The target is M1-460, from Bacillales.

Target sequence: MTESTKRVRISQWDALMLESLRSLGWSHEELIHRAQQNELPTDGQFDYTELATGLASKEPEVFVNAVTDGYQIKYNTIRGIRSWIAVALGREPELSLEEGSEAVTSELTQAEYDRLQQVLSLGWVIQEVRPATGDTAGMYRIVPAVQTN

Starting minibinder: PSAAERIWDKYGSSLNGFVLFYDLLDMNSKYDDVADEFADAIEKGATNKQLKAIFVKNADKMGPLIEEFLEVLRRLQ

Here is the predicted structure of the unmutated complex.
């Protein structure tokens, strides 16, 4: 992997908090500043104290890179994938927890597919059920890589 | 087998048990080093036996978390 394509790795929970904050419409600069000053909303979807006192303060360069250049999640659970799609993309994915056929199923545009593929931890595969075309969403299933064979 | 080993064998080795355990672990920055250890092992293709070893090795540090995990499981009965 080249230096220009290497993304910082953050926890699943930090990714959820970050994406929730992105939905507030702040610039990257404002988000970074507020997180580093511990001035994040106290009535929001998450207790952002864990982000401010954790990633943003203990690993500030990682946090800045995650906000500005993107990230990969260190490890996703299947529930975390469902939550990420809901929080980051505003979708209502379906979750199946049946052993051996676990899946998250969601409509995704091509752009949303590309974002998800970028952030997913290793060991997950996005299967195409119906391709996205133009700006029209397709249908995709996210499954453990071991299921794809 | 130790108490930690029995907890893993009964609950942690199942898909739904491990998902619950990891999500609880992930939510608390106190356990970031343990969460990273699990994540790294899984990325490298760890077996259930290897994951069990990580759980058992860290069980003393994770006492409060394991209690929360067991309490959530009890409520699901």
């Amino acid at each position: 992997m080249t230096e220009s394509t290497k993304r910082v790795r953050i926890s699943q929970w930090d990714a959820l908090m970050l994406e929730s904050l992105r939905s507030l419409g702040w610039s990257h600069e404002e988000l970074i500043h507020r997180a580093q000053q511990n001035e994040l909303p106290t009535d929001g979807q998450f207790d952002y104290t864990e982000l401010a006192t954790g990633l943003a303060s203990k690993e500030p360069e990682v946090f800045v890179n995650a906000v500005t250049d993107g990230y990969q999640i260190k490890y996703n659970t299947i529930r975390g994938i469902r939550s990420w799609i809901a929080v980051a993309l505003g979708r209502e994915p379906e979750l199946s927890l049946e052993e051996g056929s676990e899946a998250v199923t969601s409509e995704l545009t091509q752009a949303e597919y590309d974002r998800l593929q970028q952030v997913l931890s290793l060991g997950w595969v996005i299967q195409e059920v119906r391709p996205a075309t133009g700006d029209t969403a397709g249908m995709y299933r996210i499954v453990p890589a071991v299921q794809t064979n | 087998p130790s108490a930690a080993e029995r907890i893993w064998d009964k609950y942690g080795s199942s898909l739904n048990g491990f998902v619950l355990f990891y999500d609880l672990l992930d939510m608390n920055s106190k356990y970031d080093d343990v969460a990273d250890e699990f994540a790294d092992a899984i990325e490298k293709g760890a077996t259930n036996k290897q994951l069990k070893a990580i759980f058992v090795k860290n069980a003393d540090k994770m006492g409060p978390l394991i209690e929360e995990f067991l309490e959530v499981l009890r409520r699901l009965q």

All structures and binding outcomes below came from computation, and none was measured.

The first variant combined Tyr11→His and Glu68→Arg in the binder, and its predicted binding was stronger. Position 11 is in helix 1 and position 68 in helix 4, and neither had a steady contact with the target before or after. The contacts therefore did not explain the gain, and it could not be assigned to either substitution. Both were kept in the parent sequence, the best design so far, against which each new variant was compared.

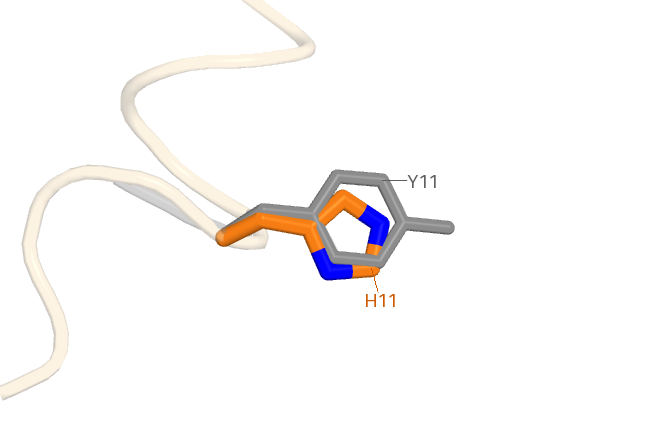
Tyr11→His, with no target residue near enough to draw; the close-ups show the old side chain in gray, the new one in orange and target residues in blue. These views use one predicted model apiece and draw its polar contacts as dashes; only those that persist from model to model count as bonds in the text.

Glu43→Arg, in binder helix 3, made predicted binding much weaker. The glutamate had formed a salt bridge with target Arg9 and rested against target Leu122, whereas the variant could not be docked with confidence. Reversing the charge probably turned an attraction to Arg9 into a repulsion between positive side chains. Glu43 stayed.

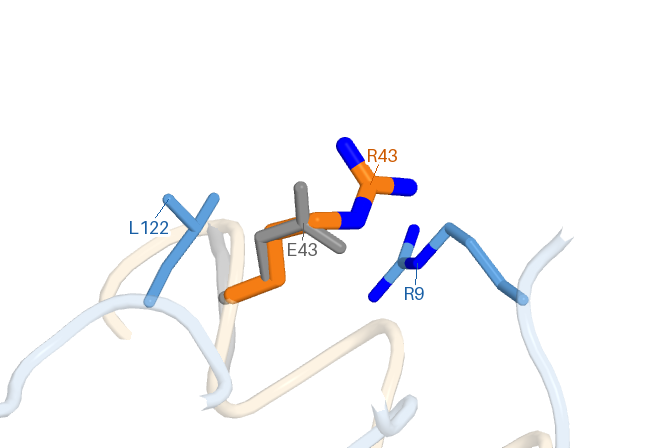
Glu43→Arg overlaid on the parent's pose, with target Arg9 and Leu122.

With Asn16→Met and Tyr22→Val, both in helix 2, predicted binding fell sharply. Asn16 had only grazed target Leu97, while Tyr22 had packed against target Tyr75 and Thr77. No reliable complex emerged, and the pair was discarded. Valine is far too short to fill the space of a tyrosine ring, which made position 22 the likelier cause, although the two substitutions were not separated.

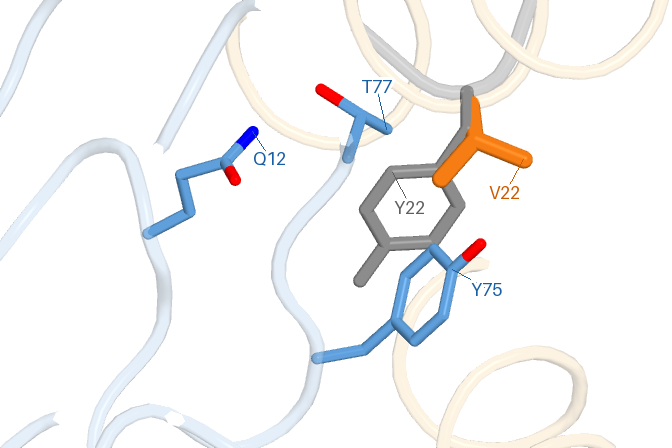
Tyr22→Val placed on the parent's pose, near target Gln12, Tyr75 and Thr77.

Phe18→Trp together with Asp26→Gln also gave much weaker predicted binding. In helix 2 of the parent, Phe18 lay against target Tyr75. Asp26 packed against target Gln12 and Trp13, and hydrogen-bonded to Gln12 and to the backbone of Trp13. The variant had no dependable binding mode and was dropped. A larger ring may have crowded Tyr75, or the longer, neutral glutamine may have missed the hydrogen bonds that aspartate made.

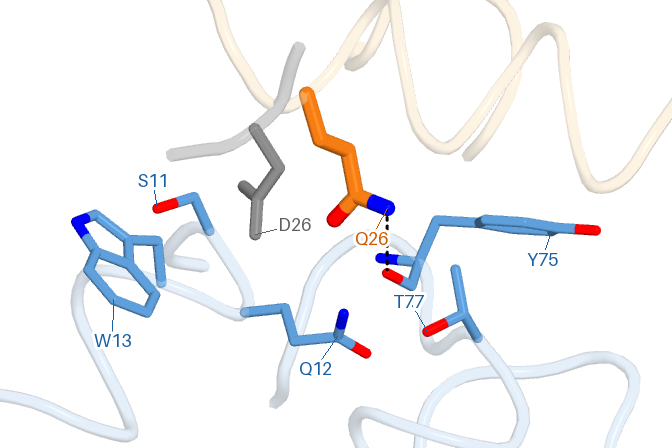
Asp26→Gln beside target Ser11, Gln12, Trp13, Tyr75 and Thr77.

Tyr22→Trp was tried alone, and predicted binding was far weaker. The tyrosine's packing against target Tyr75 and Thr77 gave way to an uncertain placement of the whole binder. Aromatic character was evidently not enough here, perhaps because the broad indole did not fit the space that tyrosine occupied. The parent kept Tyr22.

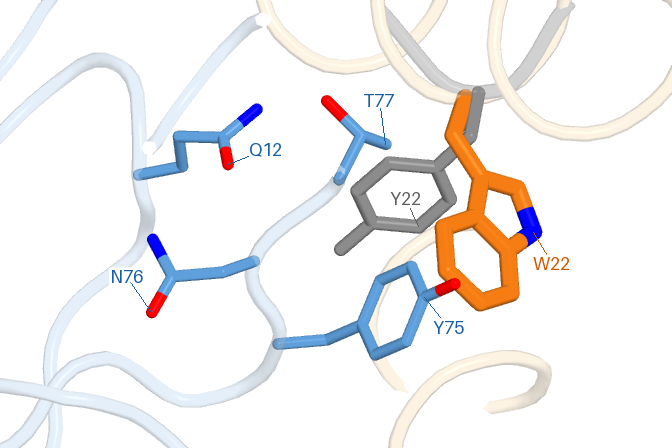
Tyr22→Trp superimposed on the parent's pose, with target Gln12, Tyr75, Asn76 and Thr77.

Ser29→Asn, in the loop after helix 2, strengthened predicted binding. Serine had hydrogen-bonded to target Glu50. Asparagine bonded to both the side chain and the backbone of Glu50, using its own backbone as well, added a hydrogen bond to target Thr53 and packed against target Gly54. Elsewhere, binder Leu15 gained contact with target Glu99. An amide reaches farther than a serine hydroxyl and offers separate donor and acceptor groups, which plausibly suited this polar patch. Asn29 joined the parent sequence.

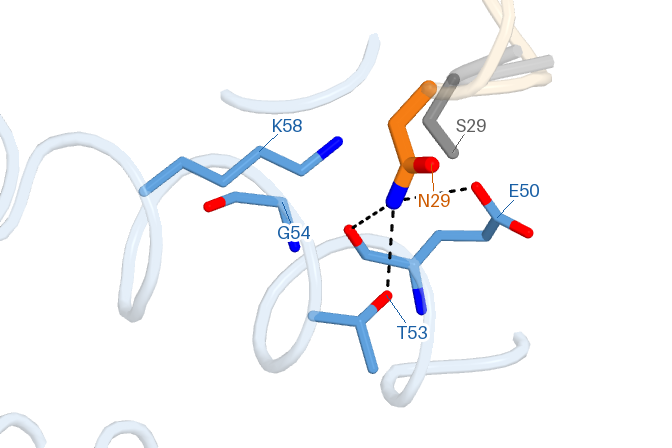
Ser29→Asn with target Glu50, Thr53, Gly54 and Lys58.

Pairing Leu15→Asn with Asp23→Asn in helix 2 left predicted binding much weaker. Leu15 had packed against target Glu99 and Glu102, with its backbone hydrogen-bonded to Glu99. Asp23 had hydrogen-bonded to target Gln12 and Thr77 and packed against the threonine. The variant found no convincing position on the target and was set aside. Losing the leucine's nonpolar bulk could have been responsible, as could neutralizing the aspartate, since an amide accepts hydrogen bonds less strongly than a carboxylate.

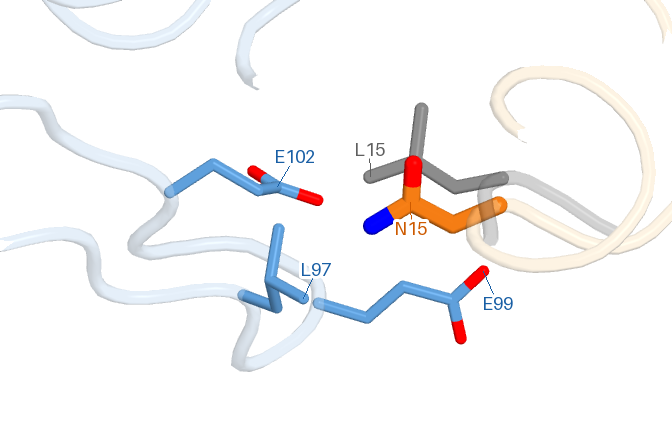
Leu15→Asn laid onto the parent's pose, with target Leu97, Glu99 and Glu102.

Next came Asn16→Glu with Tyr22→Phe, for which predicted binding dropped steeply. The parent had Asn16 brushing target Leu97 and Tyr22 against target Tyr75 and Thr77, but no trustworthy complex was obtained for the variant. Phenylalanine lacks only the hydroxyl of tyrosine, so it was tempting to blame that group. However, no steady hydrogen bond had been seen for it, and the new glutamate may have been repelled by target Glu99 and Glu102. The cause remained open, and neither substitution was kept.

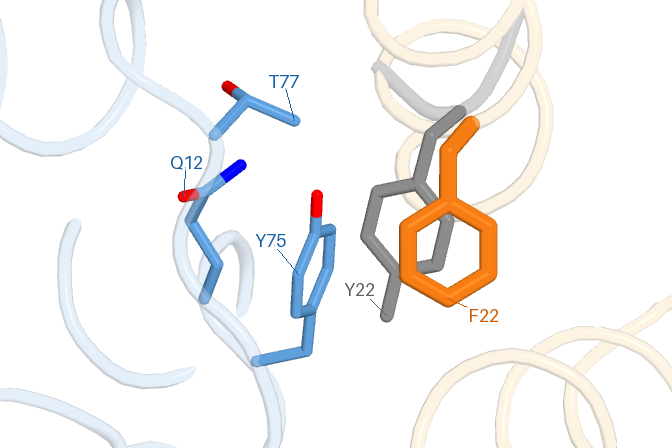
Tyr22→Phe overlaid on the parent's pose, beside target Gln12, Tyr75 and Thr77.

Asp26→Val and Asp36→Phe together weakened predicted binding greatly. Asp26 in helix 2 had hydrogen-bonded to target Gln12 and the Trp13 backbone, while Asp36 in helix 3 had packed against target Lys74 and formed a salt bridge with it. Neither hydrophobic replacement can make those polar interactions, which may be why the binder no longer had a well-defined placement. The share of each was unknown, and both aspartates stayed.

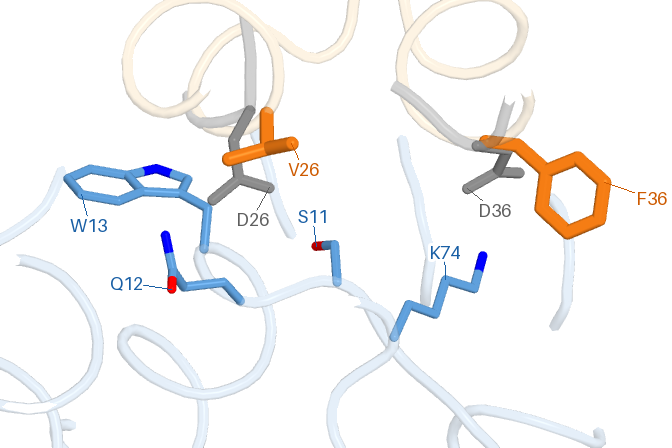
Asp26→Val and Asp36→Phe placed on the parent's pose, with target Ser11, Gln12, Trp13 and Lys74.

For Gly12→Leu combined with Val19→Met, predicted binding was stronger. Position 12, in helix 1, had no steady target contact as either residue. In helix 2, Val19 had packed against target Thr77 and Arg79, whereas Met19 kept Thr77 and reached target Ile78 and Trp124. Binder Leu15 moved from target Glu99 and Glu102 to Pro144, and binder Asn16 gained packing and a hydrogen bond with Glu102. Binder Asp26 lost its hydrogen bond to target Gln12.

The long, flexible methionine seemed to reach a hydrophobic patch that valine could not. Leucine also favors a helix more than glycine does, so either substitution may have contributed. Both were carried forward.

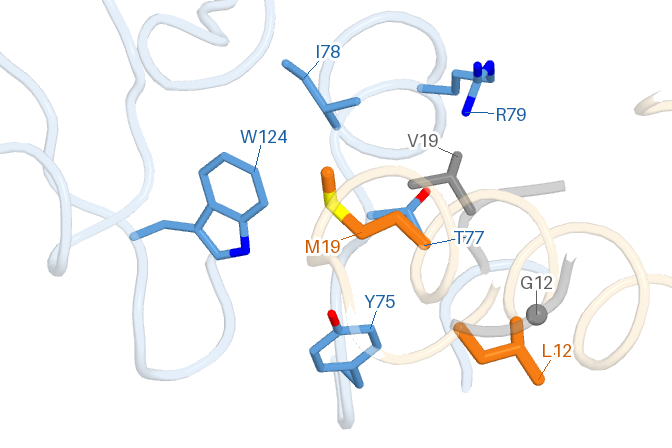
Val19→Met and Gly12→Leu, with target Tyr75, Thr77, Ile78, Arg79 and Trp124.

Tyr22→Met with Ile42→Met gave weaker predicted binding. Met22 still touched target Tyr75 but lacked the tyrosine's contact with target Thr77, while position 42 in helix 3 packed against Tyr75 as either residue. Binder Phe18 lost its contact with Tyr75, and binder Glu43 regained one with target Leu122. Flexible chains probably enclosed Tyr75 less snugly than the ring and branched side chain they replaced, though their separate effects were unknown. The parent was unchanged.

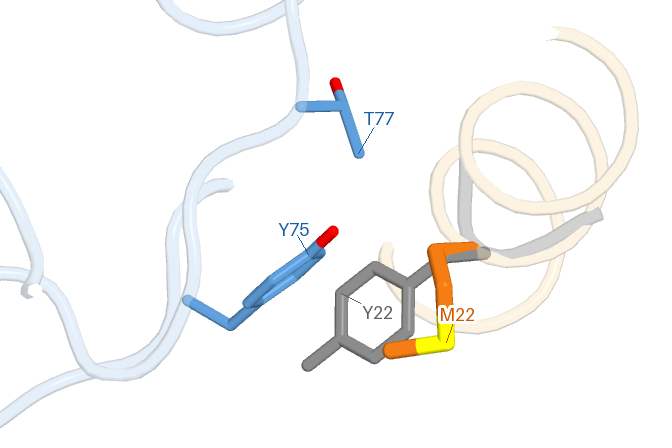
Tyr22→Met next to target Tyr75 and Thr77.

Predicted binding was also weaker with Phe18→Gly alone. The phenyl ring had packed against target Tyr75, and glycine made no steady contact. Binder Asp23 also lost packing against target Arg79, while binder Glu43 picked up target Leu122. The likely costs were the missing ring and a more flexible helix 2. Phe18 was retained, although the binder could still be docked without it.

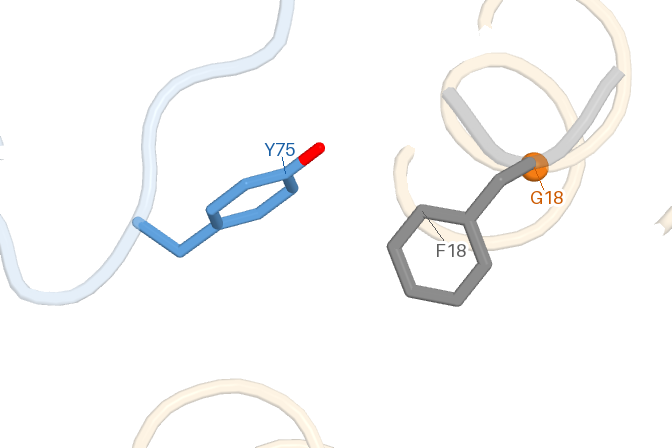
Phe18→Gly with target Tyr75.

Ala39→Phe, in helix 3, produced far weaker predicted binding. Alanine had packed against target Lys74, and phenylalanine touched both Lys74 and target Arg9. Meanwhile, binder Asp23 lost its salt bridge and packing with target Arg79. A bulky ring among these basic side chains may have shifted the binder enough to break an interaction on another helix, at a cost that outweighed the added contact. Ala39 stayed.

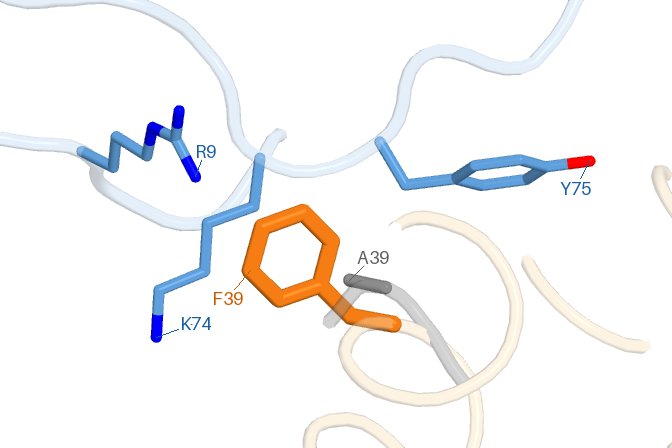
Ala39→Phe among target Arg9, Lys74 and Tyr75.

Met19→Trp left predicted binding about the same. Tryptophan kept the methionine's contacts with target Thr77, Ile78 and Trp124, added packing against target Tyr75, Glu102 and Pro144, and hydrogen-bonded to Tyr75. Binder Glu43 gained contact with target Leu122, and binder Asp23 lost its packing against target Arg79. The site apparently had room for a large ring, but the contacts did not make clear why the wider footprint brought no gain. The parent kept Met19.

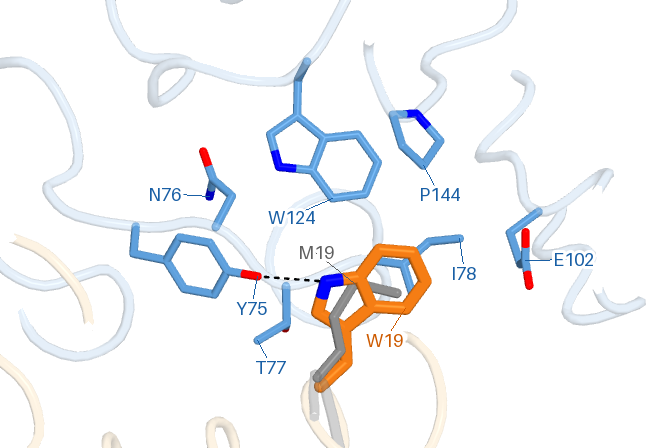
Met19→Trp with target Tyr75, Asn76, Thr77, Ile78, Glu102, Trp124 and Pro144.

When Phe18→Ala was combined with Glu43→Tyr, predicted binding became much weaker. The substitutions removed the ring that lay against target Tyr75 and the charge that paired with target Arg9, and no credible complex was found. Since even glycine at position 18 had allowed docking, losing Glu43 probably mattered considerably, in line with the earlier arginine variant. The effects could also have compounded, and neither substitution was adopted.

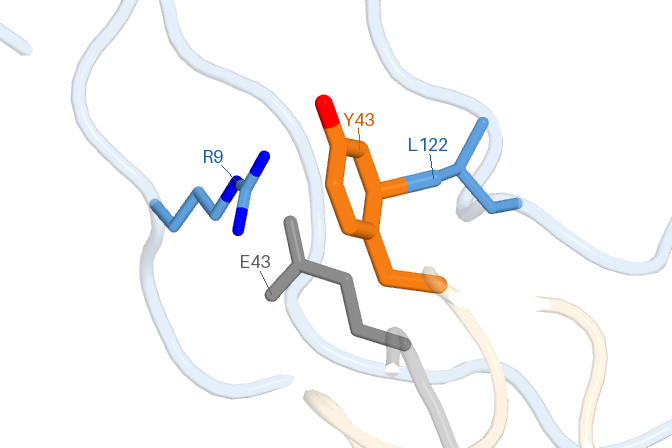
Glu43→Tyr near target Arg9 and Leu122.

Asp36→Glu weakened predicted binding by a wide margin. The aspartate had formed a salt bridge with target Lys74, and the glutamate variant could not be placed reliably despite having the same charge. The extra methylene may have put the carboxylate in the wrong spot, suggesting that length mattered here as well as charge. Asp36 was kept.

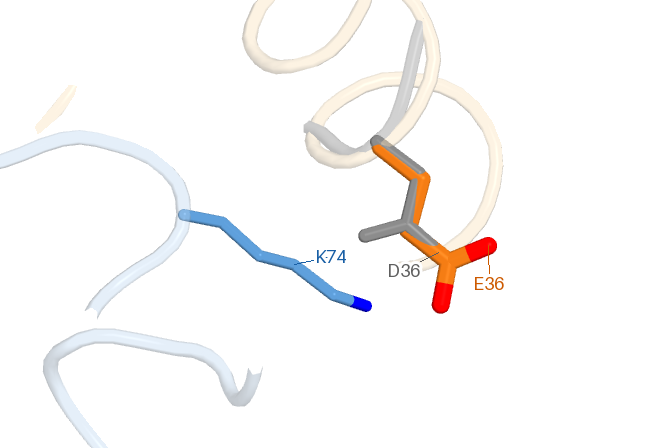
Asp36→Glu superimposed on the parent's pose, with target Lys74.

The best design overall carried Tyr11→His, Gly12→Leu, Val19→Met, Ser29→Asn and Glu68→Arg. Its predicted binding was far stronger than that of the starting design, and its interface was modelled with confidence.

Final sequence: PSAAERIWDKHLSSLNGFMLFYDLLDMNNKYDDVADEFADAIEKGATNKQLKAIFVKNADKMGPLIERFLEVLRRLQ

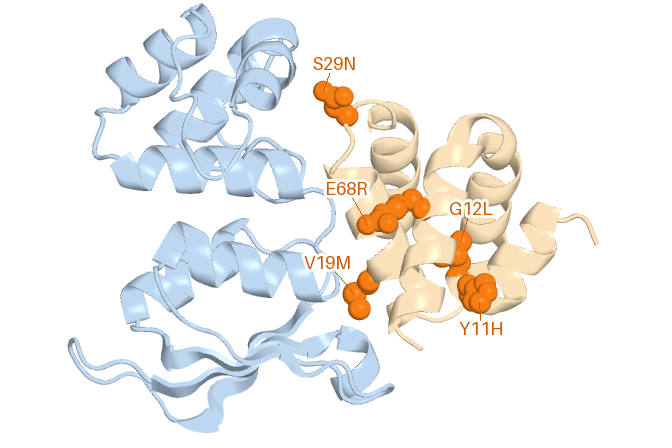
The whole final complex, with the target in pale blue, the binder in pale orange and the side chains that differ from the start as orange spheres.

Binder helices 2 and 3 carried the final interface. The predictions favored Phe18, Tyr22 and Ile42 around target Tyr75, with Tyr22 also against Thr77, and every variant that replaced Tyr22 fared worse. At position 19 they favored a long hydrophobic side chain reaching target Ile78 and Trp124, with methionine and tryptophan about equal. Binder Leu15 and Met27 added packing against target Pro144 and Trp13, respectively.

Around that core, the predictions favored well-placed acids on the binder: Asp23 facing target Thr77 and Arg79, Asp26 at the backbone of target Trp13, Asp36 with target Lys74, and Glu43 with target Arg9, which binder Asp40 also paired with. Support for Asp23 and Asp26 came only from contacts and paired substitutions. Binder Asn16 hydrogen-bonded to target Glu102 and the Leu97 backbone. Asparagine was preferred to serine at position 29, although its contacts around target Glu50 did not persist in the final model.

The predictions argued against a positive charge at position 43, a longer acid at 36, a bulky ring at 39, tryptophan at 22 and removal of the ring at 18.